# Reading a minibinder's interface with an MPN domain protein

Our target is an MPN domain-containing protein from a Chloroflexota bacterium: MKIRRSAMETIEAHGAEGYPDEICGIMLGTQAEHVVTEVHRARNIIVERSRDRYEIDPRDHIRIQREADSKGLDILGYYHSHPDHPAQASRFDTERAWAGYVYVIVSIAEGKPVDANAFVAEEDGGPFRSEPLEVS

Our starting design is a 77-residue minibinder: SKEEDERLHKEFKKLHKKTKKAVKKKSKELSKDKLRKFINKLIKEINKLQDKTDYTEPLKVLVEISVFFRQNLNKLQ

Predicted starting complex, target first:
């Protein structure tokens, strides 16, 4: 998957600003180009402090989907941060994944973005397959 | 209310199950064009329902239904 540099910078800034909390959001683009052109922050409704769990507020998901529809964009995937944890998918992340969406995980170590990886769920609930992440 | 939230959540879970079955059955039996029209109708109905609840759990189910429809619509095109 390709991602615009400005979109990747937004993800990284969101992760740094939210540290030490786990943050999340939604990635938009077109299915035809398969390039993330913008991202939207969402609220994580998991209230207990965790390093590898997130759940996007469904009100944010609905709002962002409507915005995407109005712009002729698609949701291509989701992102979240792992504060002080590797950029690897947890079992929690995998079990909640939807088929065909890309999941970007950003590791935030001591408030700084240090790694990012992308995954695609082959079916709902996984398994995940690593996908190359190309910033352009 | 909690009572209304629980009722809506149960109804949306039931709708979600019916929707998955209907789309799976239709994809085996119908042309792509007919299945796309069916999916578009279901998307419209789901969008009407998601505007009628303020509660997180029913809204999660509506999100799942919306995602499921969009996954199936993309496969048909």
């Amino acid at each position: 998957m390709k991602i615009r540099r400005s979109a990747m910078e937004t993800i990284e800034a969101h992760g740094a600003e939210g540290y030490p909390d786990e943050i999340c959001g939604i990635m938009l683009g077109t299915q035809a180009e398969h390039v993330v052109t913008e991202v939207h922050r969402a609220r994580n409704i998991i209230v207990e402090r965790s390093r590898d769990r997130y759940e996007i507020d469904p009100r944010d998901h609905i709002r962002i989907q409507r915005e995407a529809d109005s712009k002729g964009l698609d949701i291509l995937g989701y992102y979240h941060s792992h504060p002080d944890h590797p950029a690897q998918a947890s079992r929690f992340d995998t079990e909640r994944a939807w088929a065909g969406y890309v999941y970007v995980i950003v590791s935030i170590a001591e408030g700084k973005p240090v790694d990012a990886n992308a995954f695609v769920a082959e079916e709902d609930g996984g398994p995940f397959r690593s996908e190359p992440l190309e910033v352009s | 209310s909690k009572e209304e939230d629980e009722r809506l959540h149960k109804e949306f879970k039931k709708l979600h199950k019916k929707t998955k079955k209907a789309v799976k059955k239709k994809s085996k039996e119908l042309s792509k064009d007919k299945l796309r029209k069916f999916i578009n109708k279901l998307i419209k109905e789901i969008n009407k329902l998601q505007d009628k609840t303020d509660y997180t759990e029913p809204l999660k189910v509506l999100v799942e239904i919306s995602v499921f429809f969009r996954q199936n619509l993309n496969k048909l095109q």

The site runs along a target helix bearing Pro58, Arg59, His61, Ile62, Gln65, Arg66 and Asp69, with Trp98, Ala99, Tyr101 and Asp124 nearby. The binder meets it mainly through helix 3, helped by helix 2 and the loop between them. Structures and binding changes here are computed rather than measured, reflecting each variant's predicted interface.

## 1. V63L

Our first mutant, V63L, sends predicted affinity sharply down. The binder's Val63, in helix 3, nestles among the target's Pro58, His61, Ile62 and Trp98. With leucine, no reliable complex emerges, so we can only infer that the longer side chain crowds this spot.

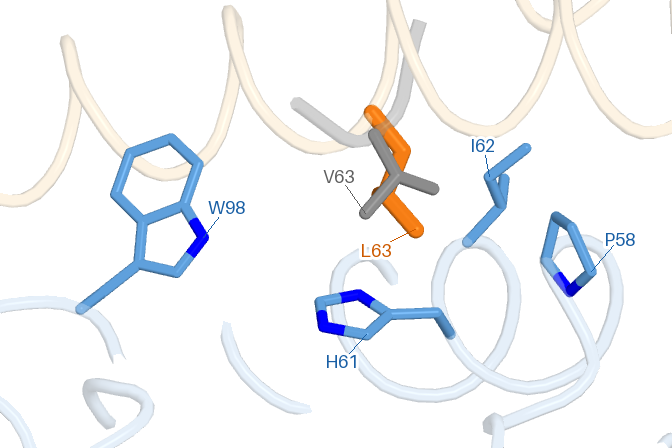
V63L beside the target's Pro58, His61, Ile62 and Trp98, with the old side chain gray, the new one orange and target residues blue. These views use one predicted model apiece and draw its polar contacts as dashes; a bond that most other predictions lack is treated as absent in the text.

## 2. V67M

For the V67M mutant, predicted affinity declines. One turn along the binder's helix, Val67 rests against the target's Trp98 and Tyr101. Methionine keeps both and also reaches His61 and Tyr78, but the binder's Arg70 and Gln71 lose hydrogen bonds to the target's Gln65 and Asp124. The extra bulk may displace its polar neighbors.

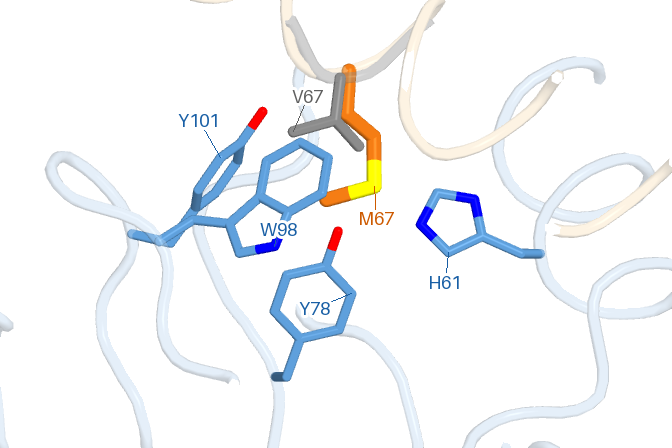
V67M with the target's His61, Tyr78, Trp98 and Tyr101.

## 3. R70L

With R70L, we expect binding to fall far below the best design so far. The binder's Arg70, in helix 3, hydrogen-bonds to the target's Gln65 and forms a salt bridge with Asp69. Leucine can do neither, which may explain why this mutant cannot be placed with confidence.

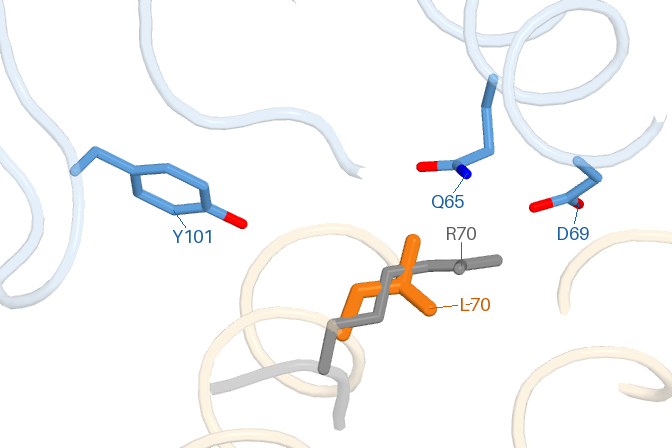
R70L near the target's Gln65, Asp69 and Tyr101.

## 4. Q71I

Q71I yields a looser binder in the prediction. Late in helix 3, the binder's Gln71 lies against the target's Tyr101 and hydrogen-bonds to Asp124 and the backbone of Ala99. Isoleucine touches Trp98 and Tyr101 but gives up both bonds, apparently a poor trade.

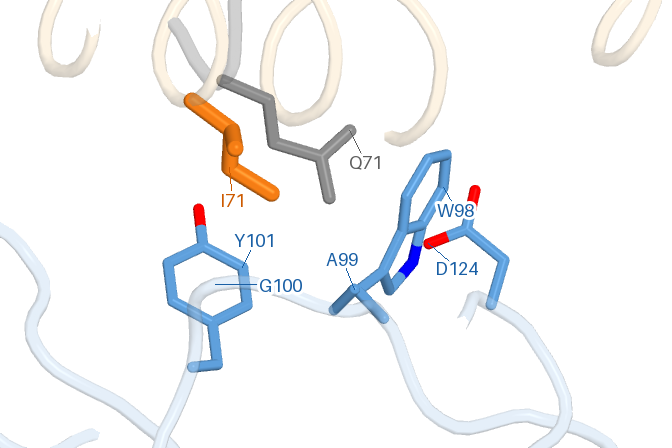
Q71I among the target's Trp98, Ala99, Gly100, Tyr101 and Asp124.

## 5. R70I

If we make R70I, predicted binding is severely compromised. Like leucine, isoleucine offers no polar group to the target's Gln65 or Asp69, and again the docking is uncertain. Two hydrocarbon shapes with similar results suggest that the missing polarity matters.

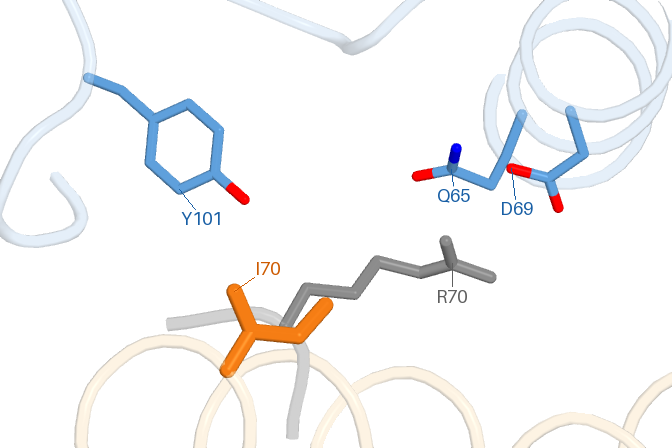
R70I laid onto the earlier design's pose, near the target's Gln65, Asp69 and Tyr101.

## 6. V67A+R70L+Q71R

The forecast for V67A+R70L+Q71R is sharply down, with no dependable binding arrangement. Alanine offers less surface to the target's Trp98 and Tyr101, leucine cannot pair with Asp69, and arginine replaces the amide that bonded to Ala99 and Asp124. R70L alone already brings a large loss, so we learn little about its companions.

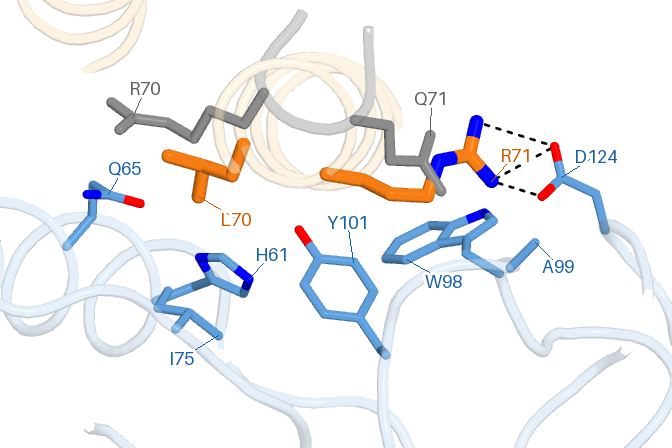
Q71R and R70L near the target's His61, Gln65, Trp98, Ala99, Tyr101 and Asp124.

## 7. Q50Y+T56L+L59E

For Q50Y+T56L+L59E, predicted affinity drops steeply. The binder's Gln50, in helix 2, touches the target's Ile62. Early in helix 3, its Thr56 meets the target's Pro58, while its Leu59 covers Pro58, Arg59 and Ile62. The mutant has no trustworthy pose. Putting a charge against this largely nonpolar patch could be costly, but we cannot separate the three mutations.

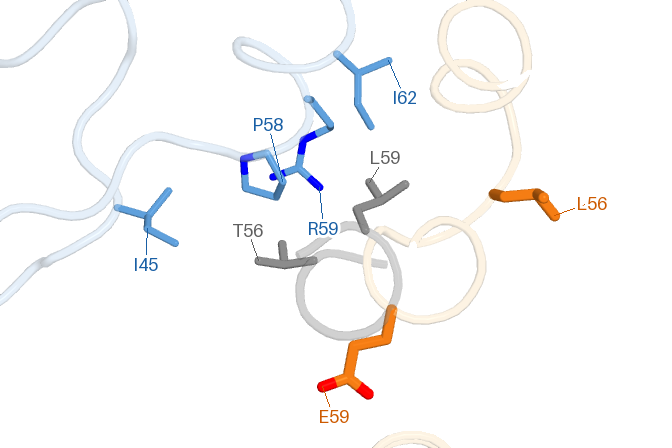
T56L and L59E laid onto the earlier design's pose, beside the target's Ile45, Pro58, Arg59 and Ile62.

## 8. D5A

Once we introduce D5A, binding is expected to rise substantially, making this the best design so far and the base for what follows. Binder position 5, in helix 1, has no lasting target contact with either side chain.

Yet helix 2 engages further: Ile46 meets the target's Ile62, Asn47 hydrogen-bonds to Arg66, and Gln50 makes a backbone hydrogen bond with Arg59. Meanwhile, the binder's Leu59 and Val63 lose touch with the target's Ile62 and Trp98, respectively. Alanine favors helices and may steady the fold, though the contacts do not establish a cause.

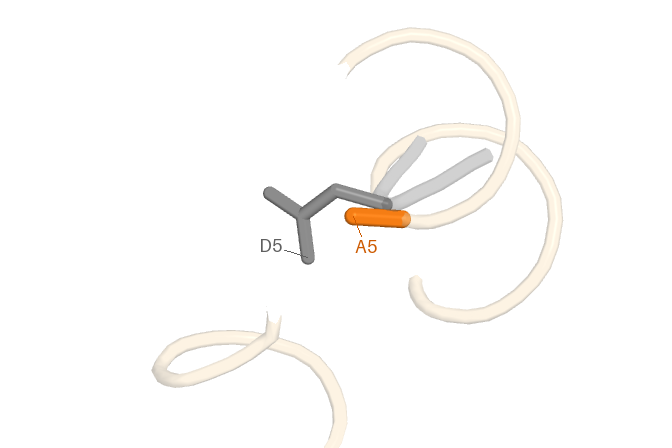
D5A, with no target residue close enough to draw.

## 9. R70Y

R70Y, applied to this new base, gives a weaker predicted binder. Tyrosine still leans on the target's Gln65, but the salt bridge to Asp69 becomes a hydrogen bond. The binder's Arg36 picks up a salt bridge to Asp69, and its Ile43 reaches the target's Ile62. However, the helix 2 contacts gained with D5A disappear, which may account for the decline.

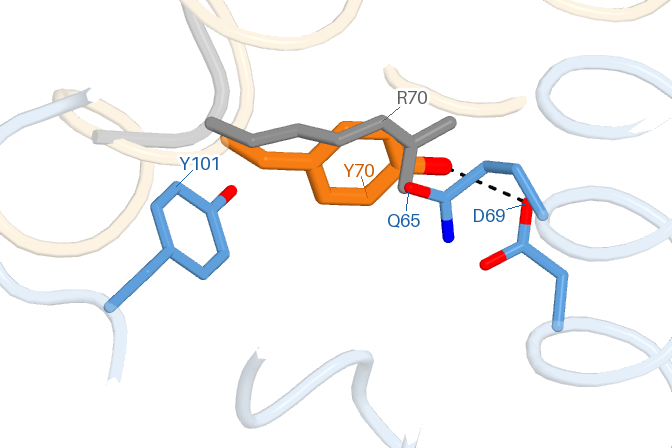
R70Y beside the target's Gln65, Asp69 and Tyr101.

## 10. S66D

If we make S66D, modelled binding suffers. The binder's Ser66, in helix 3, has no regular partner on the target, and aspartate only grazes Gln65. The binder's Gln71 also loses its hydrogen bond to the target's Asp124, a possible source of the cost.

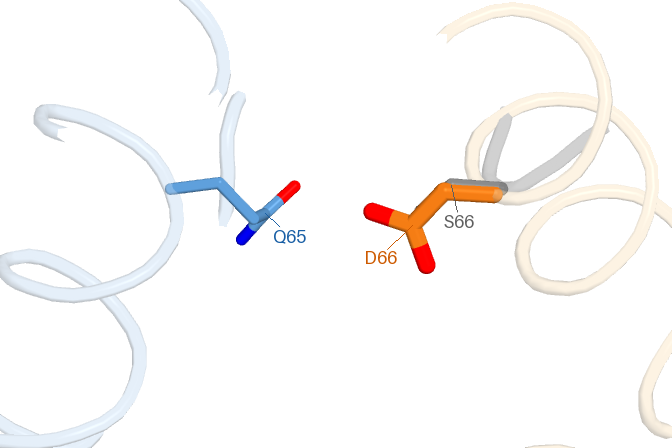
S66D near the target's Gln65.

## 11. L59Y+V63T+R70D

Predicted affinity for L59Y+V63T+R70D is far down. The binder's Tyr59 keeps the target's Pro58 and Arg59 and adds Ile62, but Thr63 holds only His61, losing Pro58 and Ile62. Asp70 abandons the target's Gln65 and like-charged Asp69 for a hydrogen bond to Tyr101. The helix 2 contacts gained with D5A also go. Reduced packing and charge repulsion are both plausible contributors.

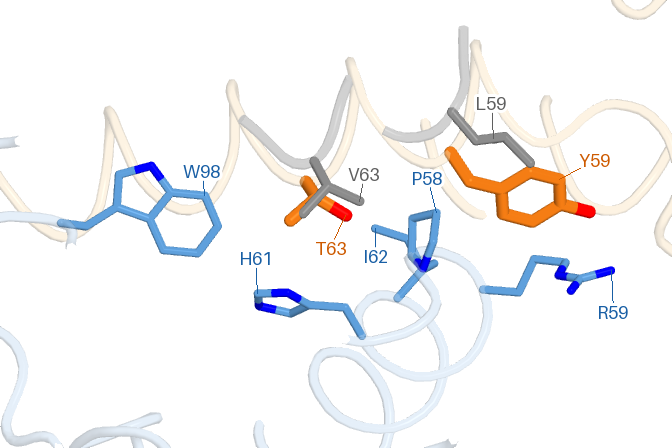
V63T and L59Y with the target's Pro58, Arg59, His61, Ile62 and Trp98.

## 12. H9Y

For the H9Y mutant, computed affinity declines. Neither histidine nor tyrosine at this helix 1 position contacts the target consistently. The binder's Ile43 and Val63 gain contacts with the target's Ile62 and Trp98, while those gained with D5A vanish. The effect appears indirect.

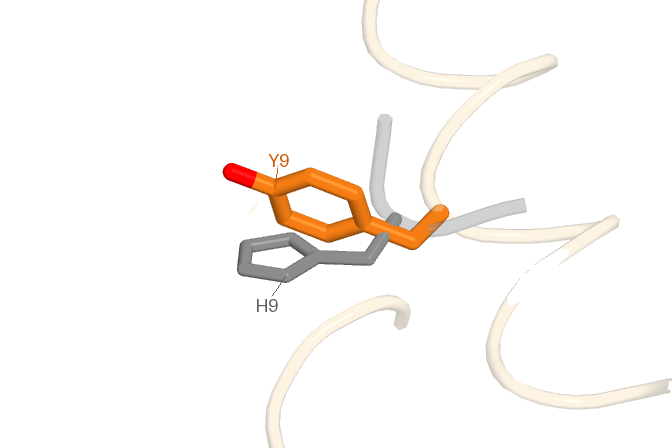
H9Y, with no target residue within drawing range.

## 13. L59M

With L59M, we expect much weaker binding than in the best design so far. Methionine, like leucine, sits against the target's Pro58 and Arg59. But the binder's Gln50, Lys52 and Thr56 all lose hydrogen bonds to that arginine. Perhaps branched leucine supports this corner better than a flexible chain does.

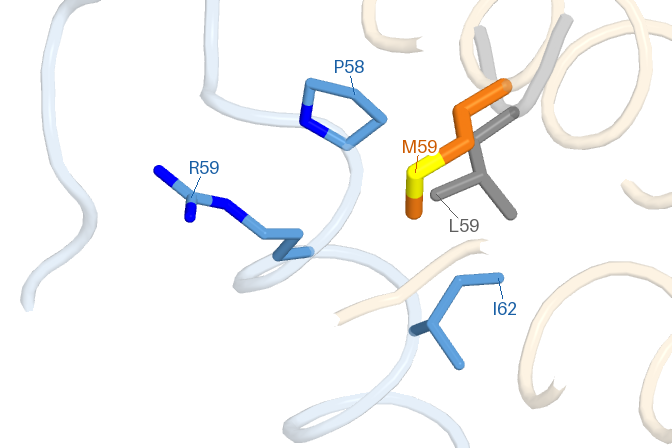
L59M against the target's Pro58, Arg59 and Ile62.

## 14. Q50E+K52E+Q71N

Q50E+K52E+Q71N yields a much looser predicted binder. The binder's Glu50 turns a hydrogen bond with the target's Arg66 into a salt bridge, and both new helix 2 glutamates retain backbone bonds with Arg59. The shorter Asn71 keeps the target's Ala99 and adds a hydrogen bond to Tyr101, but loses Asp124. These modest shifts do not readily explain so large a drop.

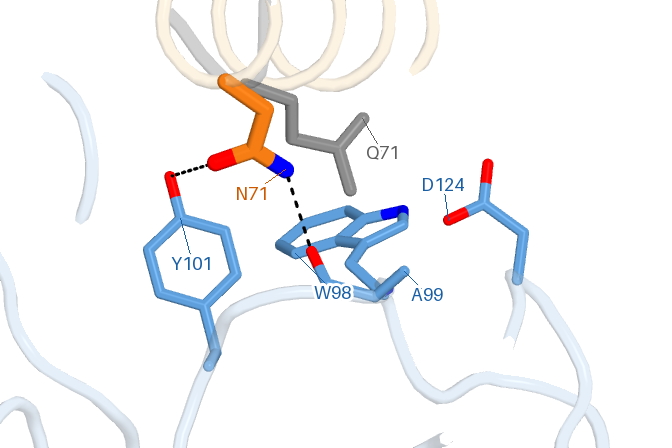
Q71N with the target's Trp98, Ala99, Tyr101 and Asp124.

## 15. N47V

If we make N47V, binding is predicted to weaken. In helix 2, the binder's Asn47 hydrogen-bonds to the target's Arg66. Valine has no side-chain acceptor and merely brushes the arginine, so the lost bond is the likely reason.

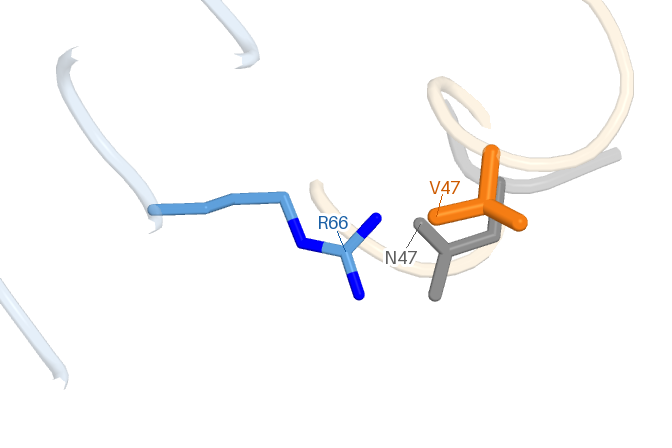
N47V beside the target's Arg66.

## 16. D54V+S66D+R70Y

D54V+S66D+R70Y sends predicted affinity sharply up, and we keep all three mutations. In the binder's loop, Asp54 has no stable contact in the D5A design, whereas Val54 makes a backbone hydrogen bond with the target's Arg59. Asp66 skims the target's Gln65, while Tyr70 lies against Gln65 and Asp69 and hydrogen-bonds to the latter.

Helix 2 resettles too. The binder's Asn47 now meets the target's Arg66 through packing and a backbone bond. Its Gln50 gains the target's Ile62, which Ile46 releases, and loses the backbone bond with Arg59. S66D and R70Y each lower predicted binding alone, and D54V is never tested alone, so the credit belongs to the combination.

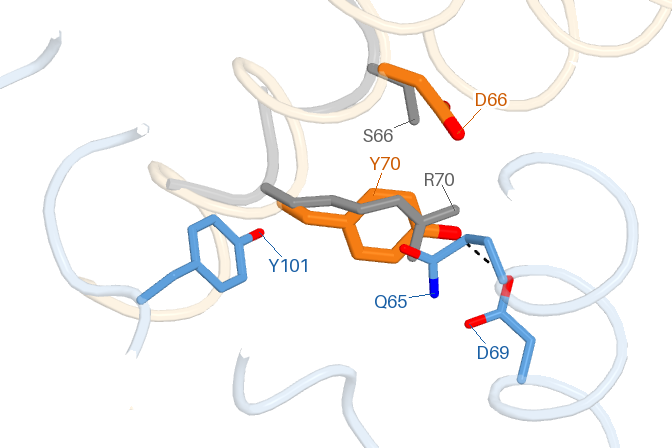
R70Y and S66D near the target's Gln65, Asp69 and Tyr101.

## What this target wants

The best design overall, D5A+D54V+S66D+R70Y, has a confidently modelled interface and is predicted to bind far better than the start: SKEEAERLHKEFKKLHKKTKKAVKKKSKELSKDKLRKFINKLIKEINKLQDKTVYTEPLKVLVEIDVFFYQNLNKLQ

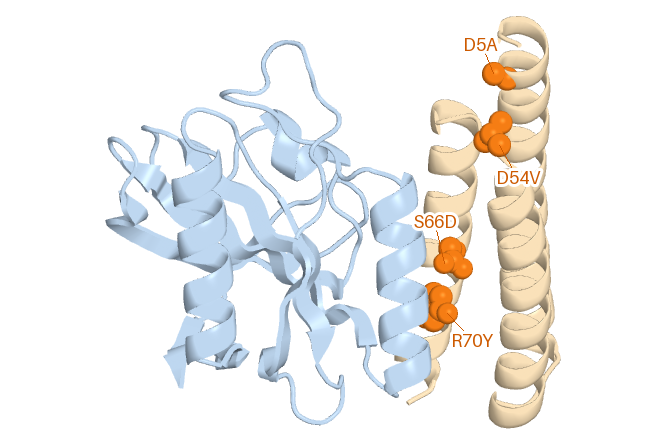
The whole final complex, with the target pale blue, the binder pale orange and side chains that differ from the start as orange spheres.

The predictions favor a compact nonpolar stripe on binder helix 3: Leu59 and Val63 over the target's Pro58 and Ile62, and Val67 against Trp98 and Tyr101.

Around it, they favor polar partners. The binder's Gln71 reaches the target's Ala99 and Asp124, while its Asn47, Gln50 and Asp51 engage Arg66. Its Val54 and Thr56 hold the target's Arg59, and its Lys60 pairs with Glu55. Binder position 70 appears to need a hydrogen-bond donor for the target's Asp69: arginine, or tyrosine when accompanied by Val54 and Asp66. Away from the interface, alanine is preferred to aspartate at binder position 5.

The predictions argue against lengthening the stripe's side chains, putting pure hydrocarbon side chains at binder positions 47, 70 or 71, and introducing tyrosine at position 9.